Antibody variants against small ribosomal subunit protein bS16

How can an antibody cover nonpolar surface without stranding the charges beside it? The site on small ribosomal subunit protein bS16, from the Terrabacteria group, mixes aliphatic and aromatic side chains with a proline-containing loop, acidic groups and a helical lysine. Burying hydrocarbon is generally favorable, but a polar group taken out of water needs a new partner.

Target sequence: MAVKIRLKRMGAKKKPFYRIVVADSRSPRDGRFIETIGTYNPVAEPAEIKIDEELALKWLQNGAKPSDTRSLLSKQGLLEKFHNLKYGK

Starting antibody Fv: VH: QVQLVQSGAEVKKPGASVKVSCKASGYTSFFTKMNWMRQAPGQGLEWMGWILPDLGVTTYADKFQGRVTFTLDTSISTAYMELSRLRSDDTAVYYCAREISDIITGALAKWGQGTLVTVSS VL: DVVMTQSPLSLPVTLGQPASISCRSSQSLLHSNGNNYLHWYLQKPGQSPQLLIYLASNRGWGVPDRFSGSGSGTDFTLKISRVEAEDVGVYYCMQTLLGPRTFGQGTKLEIK

Co-folded model of the target and the binder:
Amino acid sequence: MAVKIRLKRMGAKKKPFYRIVVADSRSPRDGRFIETIGTYNPVAEPAEIKIDEELALKWLQNGAKPSDTRSLLSKQGLLEKFHNLKYGK
Amino acid sequence: QVQLVQSGAEVKKPGASVKVSCKASGYTSFFTKMNWMRQAPGQGLEWMGWILPDLGVTTYADKFQGRVTFTLDTSISTAYMELSRLRSDDTAVYYCAREISDIITGALAKWGQGTLVTVSS
Amino acid sequence: DVVMTQSPLSLPVTLGQPASISCRSSQSLLHSNGNNYLHWYLQKPGQSPQLLIYLASNRGWGVPDRFSGSGSGTDFTLKISRVEAEDVGVYYCMQTLLGPRTFGQGTKLEIK
Repeated sequence: MAVKIRLKRMGAKKKPFYRIVVADSRSPRDGRFIETIGTYNPVAEPAEIKIDEELALKWLQNGAKPSDTRSLLSKQGLLEKFHNLKYGK
Repeated sequence: QVQLVQSGAEVKKPGASVKVSCKASGYTSFFTKMNWMRQAPGQGLEWMGWILPDLGVTTYADKFQGRVTFTLDTSISTAYMELSRLRSDDTAVYYCAREISDIITGALAKWGQGTLVTVSS
Repeated sequence: DVVMTQSPLSLPVTLGQPASISCRSSQSLLHSNGNNYLHWYLQKPGQSPQLLIYLASNRGWGVPDRFSGSGSGTDFTLKISRVEAEDVGVYYCMQTLLGPRTFGQGTKLEIK
């Protein structure tokens, strides 16, 4: 079973934001998900990203694959931290 | 890589409207903002606002609020900027620019080639 | 609005010599996350702007090592260690911390 780290649309029409979620790859984009690991608010100035790093790293180590979130996780340094945990110390 | 190709130059009379297109080719992310800027002849750059493709959210600089509209046609990967009630001081080169892979900085990594809009009677 | 002031406005430089451009903001661009939301662009003659430096000190993709950025808060500097002919154009700083996003007035770099 493949799991993905995806952006899920949230909020009111005039104040939308995203949750960063872990979901089964077969789930609809804005449907059911397993767990919330953060939020992304692109409407804020500057844009706000909040990620539970411990939880995100746990899911990455458990094989969750970033999809539309790869760039966002990379910019937060999480993909580098994951690589270091997996292949070195 | 992403390329942004804008529509051609336009000549308009005062009071008219103009709609500039900005077509993205190559891979594009709907989670990064498309910004619009202008540059009057011999002058500096001025930010007009942005649109976030996936959510359709727009922000306009106060100076343009009520006269400018940003829209998208995602089926053809094209953003539009429409400026209404044109006046001669709207004569400028208009640019679209995308925040590629950097959704929290506002840095503009890719720019269109520019569209000259001339407003004269 | 955050006012961005560049100096000098005109910068004649001898080929191979260093160049330095100053950008001062009317308000601090330092966010509580430790980043300064200040970016530099070059607009070569007849071209659209291109990104040089983002978040005060990071070079954009493909930007030569001779370009560097520094500064924090309200005072920022772009340096070119050795000016080449292809560096001719107008340099702009831009802030993206506070809406509306604003540019400096530009610094025209020319070879003398």

Every structure and every effect on binding here comes from a prediction model's assessment of the interface, not from measurement. Binder residues are marked HC for heavy chain or LC for light chain, and unmarked residues belong to the target. Numbering is sequential along each chain. The parent is the best design so far.

In the starting model, HC F31 rests against L7 and D68, HC L55 against Y18, HC V57 against P16, and HC I104 against A47 and I49. Along the target loop, HC K33 hydrogen-bonds to the P42 backbone, while HC W50 contacts V43 and hydrogen-bonds to E45. LC H31 and LC Y37 meet P46, and LC R101 forms a salt bridge with E45.

In the computational model, does HC K33W + HC L55F tighten or loosen the complex? Prediction: It loosens it greatly. In the parent, the lysine bonds to the P42 backbone and the leucine lies against Y18, but the variant cannot be placed reliably. Losing the amine or adding bulky rings could be responsible. The starting design remains the parent.

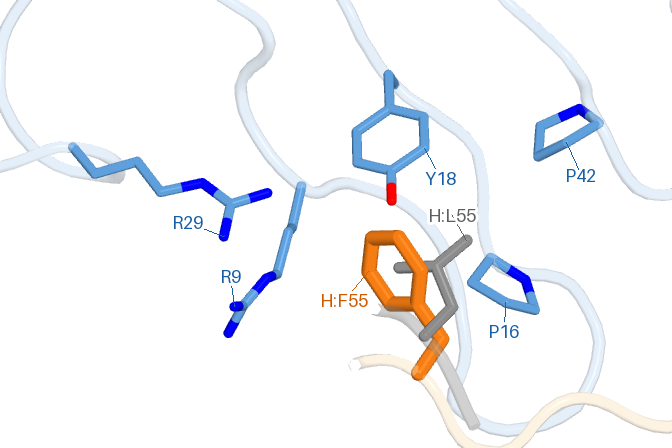
HC L55F overlaid on the parent's pose, with the old side chain gray, the new one orange and target residues, including P16, Y18 and P42, blue. These views use one predicted model apiece and draw its polar contacts as dashes; only those that persist from model to model count as bonds in the text.

Is HC W50R + HC I104M worth pursuing for binding? Prediction: No, it binds far worse. The substitutions replace the ring beside V43 and E45 and the branched side chain on A47 and I49. No dependable arrangement emerges, so contacts cannot show which change matters more. Neither is kept.

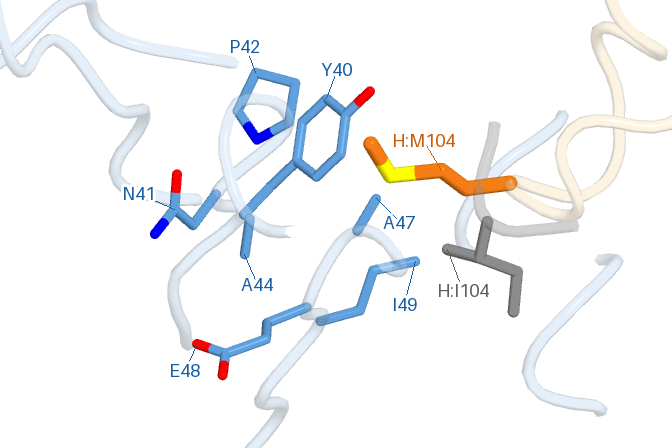
HC I104M overlaid on the parent's pose, near target Y40, P42, A47 and I49.

If HC I103K + LC L97F were the only difference from the parent, would binding remain the same? Prediction: No, it would increase greatly. HC I103 has no steady contact, whereas the new lysine grazes K75. LC F97, like the leucine, only brushes E45 and P46. Elsewhere, HC L55 gains contact with Y40 and HC W50 loses its hydrogen bond to E45. The faint direct contacts do not explain the gain, which may reflect how the binder's loops settle. Both substitutions enter the parent.

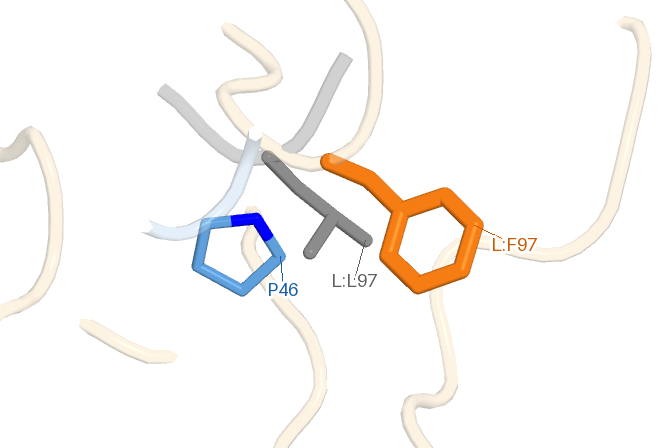
LC L97F beside target P46.

Does LC L98Q give better affinity than the parent has? Prediction: Yes, better affinity. Both side chains make only marginal contact with E45. A polar amide may suit the surroundings of this acid better than leucine does, although no new bond appears. LC Q98 is carried forward.

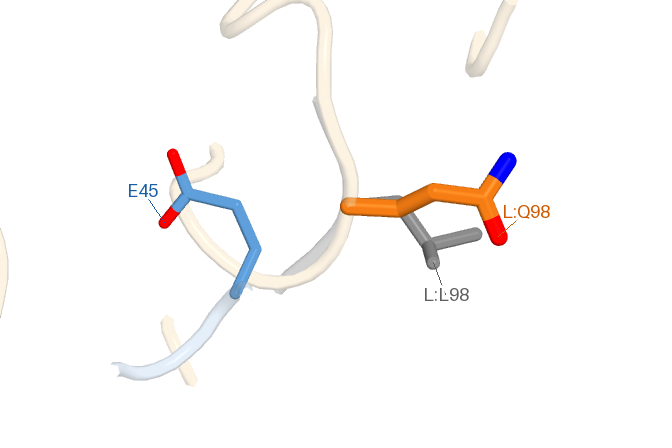
LC L98Q beside target E45.

Does HC W50K + LC Q98K tighten or loosen the modelled complex? Prediction: It loosens it sharply. The parent's tryptophan covers P42 and V43, and its glutamine lies at the edge of E45. Lysines might seem attractive near an acid, yet the variant has no reliable binding geometry. One possibility is that added charge cannot replace a broad aromatic face. The parent stands.

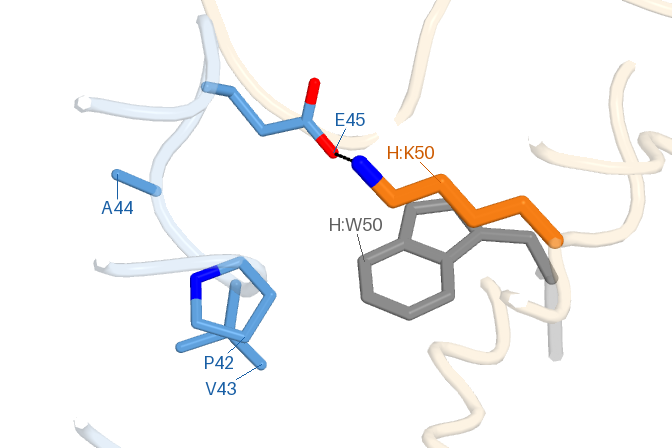
HC W50K with target P42, V43, A44 and E45.

Is LC T96Y + LC R101Y worth pursuing? Prediction: No, it binds much worse. LC T96 only skims E45 and P46, while LC R101 pairs with the charge of E45. Tyrosine cannot make that salt bridge, and two new rings may crowd the loop, but the variant's placement is too uncertain to tell. Both are set aside.

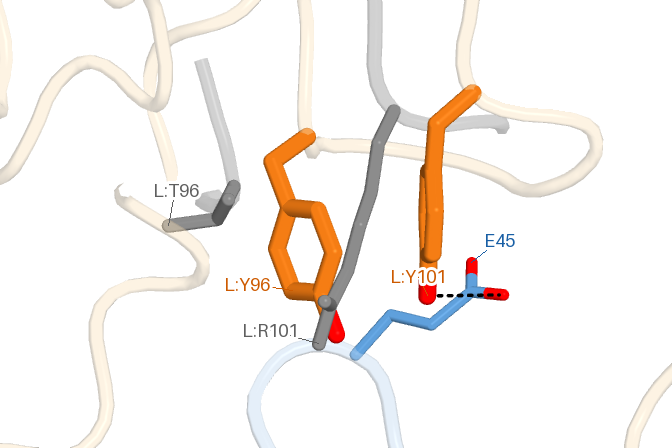
LC T96Y + LC R101Y with target E45.

With HC I104L as the only change, would binding remain the same? Prediction: No, it would decrease. Isoleucine contacts A47, I49 and K75, whereas leucine keeps I49 and K75 but loses A47. The two are isomers, so the position of the branch probably determines the fit. HC I104 stays.

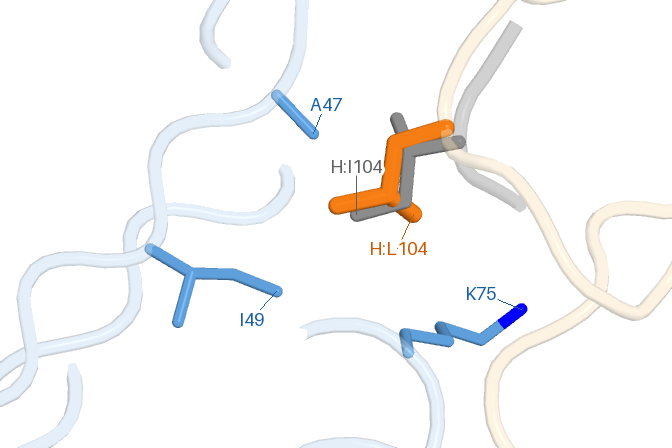
HC I104L among target A47, I49 and K75.

Does HC F31W improve on the parent's affinity? Prediction: No, affinity is far poorer. Phenylalanine nestles among L7, Y40, D68 and L72. Tryptophan keeps D68 and reaches S71 but gives up the hydrophobic partners, and the backbone of HC F30 loses its hydrogen bond to S71. The larger ring apparently cannot occupy the same space, and phenylalanine is retained.

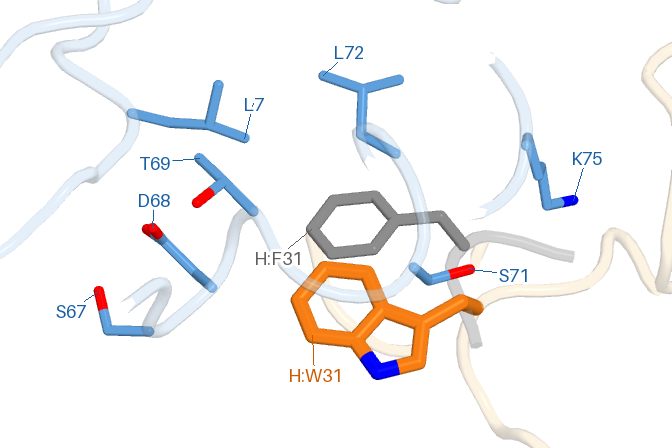
HC F31W with target residues including L7, D68, S71 and L72.

In the model, does HC I104D tighten or loosen the complex? Prediction: It loosens it greatly. Aspartate still touches A47 and K75 and adds a salt bridge to K75, but it loses I49. HC V57 gains P42, while HC F31 leaves L7 and Y40 and the HC F30 backbone bond to S71 disappears. The new charge pair seems insufficient to repay the lost nonpolar packing. The parent is unchanged.

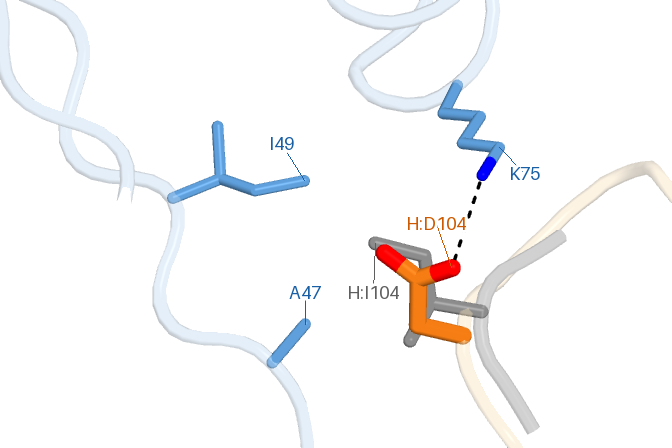
HC I104D among target A47, I49 and K75.

Is HC F30D + LC G99Y worth pursuing for binding? Prediction: Yes, it binds better. HC D30 preserves the backbone hydrogen bond to S71 and adds one to K75. Where LC G99 hardly reaches E45, tyrosine lies against V43 and E45 and hydrogen-bonds to the V43 backbone. Both positions gain interactions, so neither can take sole credit. The pair is carried forward.

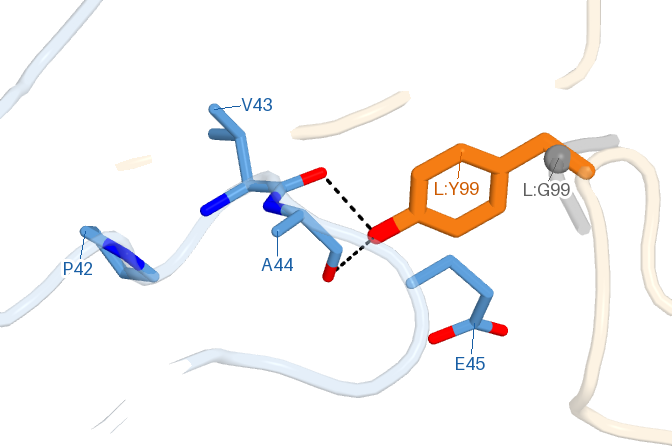
LC G99Y with target P42, V43, A44 and E45.

If HC D102Q were the only difference, would binding remain the same? Prediction: Yes, about the same. Aspartate makes glancing contact with K75, and glutamine does so with S74 and K75. The negative charge appears to contribute little at this fringe of the interface. The parent keeps HC D102.

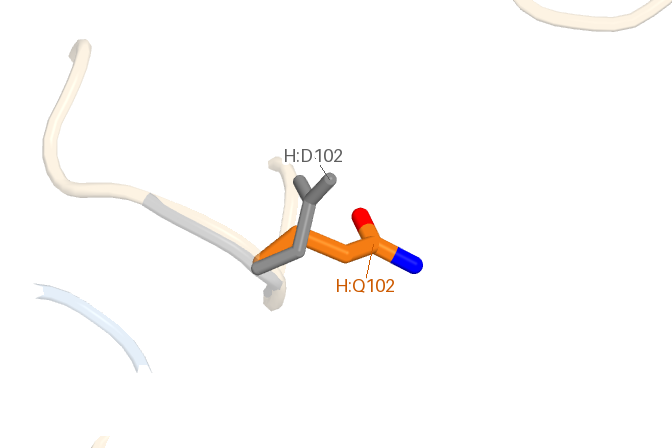
HC D102Q, with no target residue close enough to be drawn.

Does HC F31S + HC L52F give better affinity than the parent has? Prediction: No, much poorer affinity. Serine makes no lasting contact where phenylalanine meets L7, Y40 and L72, and the side chain at HC 52 trades Y40 for P42. HC L55 also gains P42, but HC W50 loses it, and HC D30 loses its backbone bonds to S71 and K75. The rearranged packing seems a poor exchange for the hold on the hydrophobic patch and helix. Neither substitution is kept.

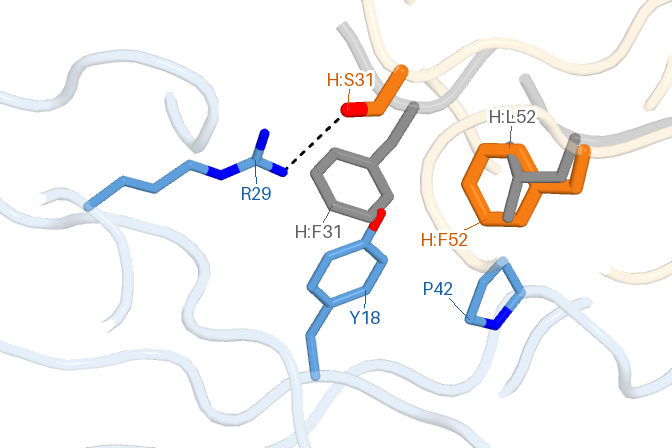
HC F31S + HC L52F near target Y18, R29 and P42, with the parent overlaid on the variant's pose.

Does HC D30T + LC R101P tighten or loosen the computed complex? Prediction: It loosens it severely. The parent's bonds from HC D30 to S71 and K75 use backbone atoms, which threonine also has. Proline, however, cannot replace the LC R101 salt bridge to E45 and may distort its own loop. That makes it a suspect, but the substitutions are not separated and the model finds no convincing fit. The parent stands.

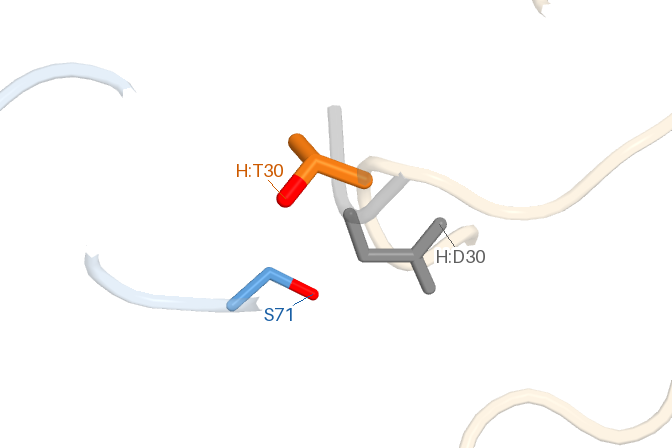
HC D30T beside target S71.

Is HC K33W + LC Y99H worth taking further? Prediction: No, it binds far worse. Both original side chains hydrogen-bond to the target loop's backbone, HC K33 at P42 and LC Y99 at V43, and the tyrosine also covers V43 and E45. As with the earlier variant containing HC K33W, no trustworthy placement results. Tryptophan may be unsuitable here, though it has a companion substitution in both cases. Both changes are dropped.

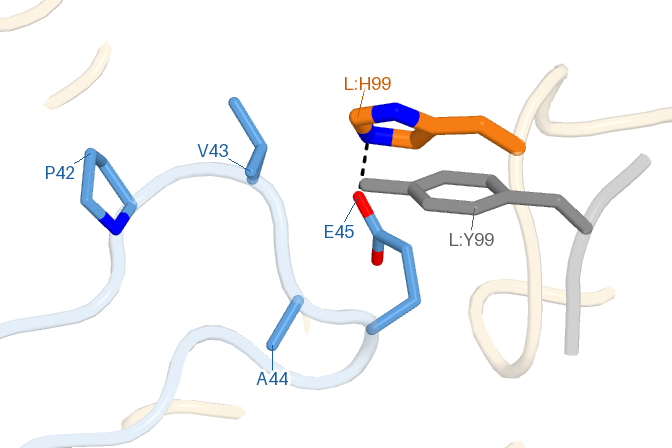
LC Y99H with target P42, V43, A44 and E45.

Would binding remain the same with HC F31V + LC H31I? Prediction: No, it would fall steeply. Valine may be too short to span L7, Y40 and L72 as phenylalanine does, and isoleucine lacks the flat ring that LC H31 presents to P46. The variant's position is too uncertain to confirm either idea. The parent is retained.

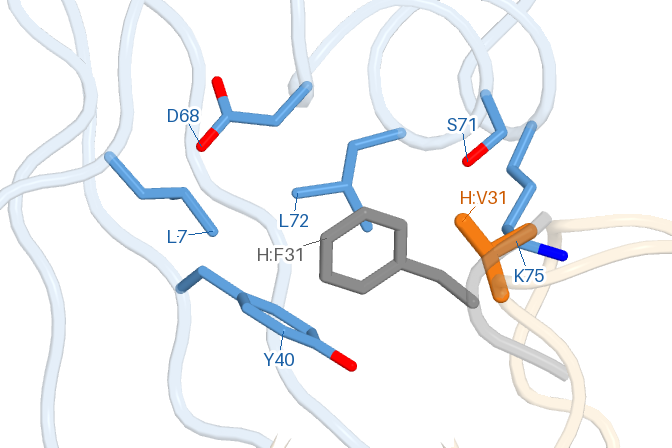
HC F31V overlaid on the parent's pose, near target L7, Y40 and L72.

Does HC F31I + LC Y37F raise affinity above the parent's? Prediction: No, affinity is poorer. HC I31 keeps Y40 and L72 and adds packing and a backbone hydrogen bond to S71, but it misses L7. HC D30 also loses its bonds to S71 and K75. LC F37 still meets P46 without the hydroxyl, so the visible losses lie on the heavy chain, although either substitution could contribute. Neither is adopted.

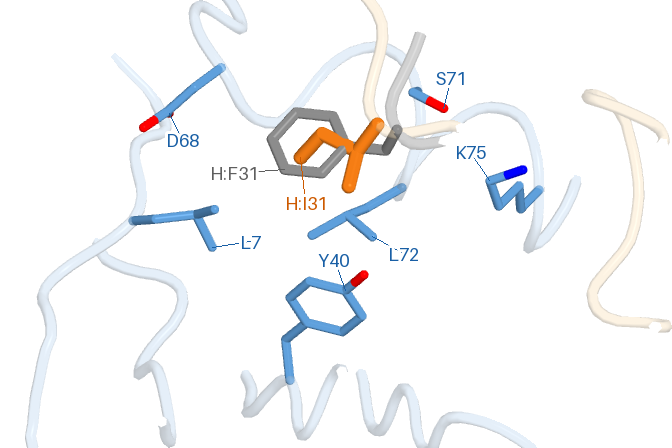
HC F31I with target residues including L7, Y40, S71 and L72.

In the model, does HC F31R + LC Q98L tighten or loosen the complex? Prediction: It loosens it greatly. Arginine brings a charge to the position facing L7, Y40 and L72, while LC Q98L restores the leucine that fares less well at the edge of E45. Both may be costly, but there is no reliable complex to inspect. The parent stays.

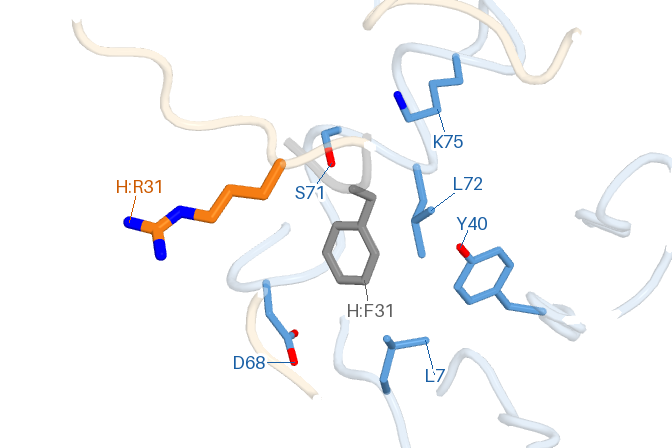
HC F31R overlaid on the parent's pose, near target L7, Y40, D68 and L72.

The best design overall is HC F30D + HC I103K + LC L97F + LC L98Q + LC G99Y, which is predicted to bind far better than the start and has a confidently modelled interface.

Final sequence: VH: QVQLVQSGAEVKKPGASVKVSCKASGYTSDFTKMNWMRQAPGQGLEWMGWILPDLGVTTYADKFQGRVTFTLDTSISTAYMELSRLRSDDTAVYYCAREISDKITGALAKWGQGTLVTVSS VL: DVVMTQSPLSLPVTLGQPASISCRSSQSLLHSNGNNYLHWYLQKPGQSPQLLIYLASNRGWGVPDRFSGSGSGTDFTLKISRVEAEDVGVYYCMQTFQYPRTFGQGTKLEIK

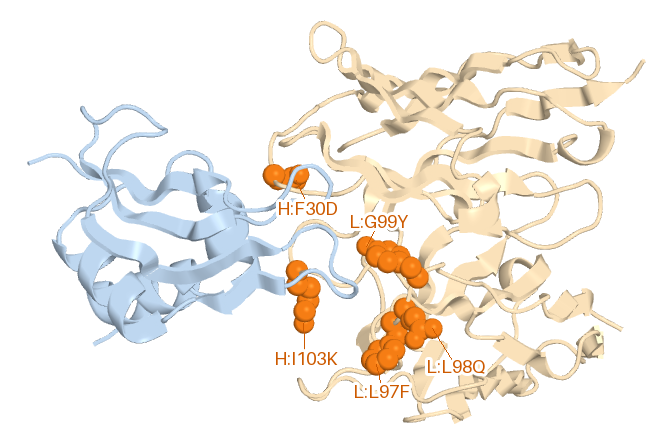
The whole final complex, with the target pale blue, the binder pale orange and side chains that differ from the start shown as orange spheres.

What does this target want from a binder? On its nonpolar surface, the predictions favor closely fitted hydrophobic side chains: phenylalanine at HC 31 against L7, Y40 and L72, and isoleucine at HC 104 against A47, I49 and K75. Single substitutions support both choices. HC L52, HC L55 and HC V57 extend the modelled packing over Y40, L7, Y18 and P16, while the backbones of HC D30 and HC S101 bond to the helix bearing K75.

Around the loop from P42 to P46, the predictions favor rings combined with well-placed polar groups. HC W50 and LC Y99 cover V43, LC H31 and LC Y37 meet P46, HC K33 and LC Y99 bond to the target backbone, and LC R101 supplies the positive partner for E45. This evidence comes from paired substitutions, as does the support for HC K103 with LC F97, so individual contributions are less certain. At the margin, glutamine is preferred to leucine at LC 98.

The predictions argue against enlarging HC F31 and, less directly, against shrinking it or making it charged. They also disfavor moving the branch of HC I104, removing the loop's polar partners, or giving up fitted hydrophobic packing for a salt bridge.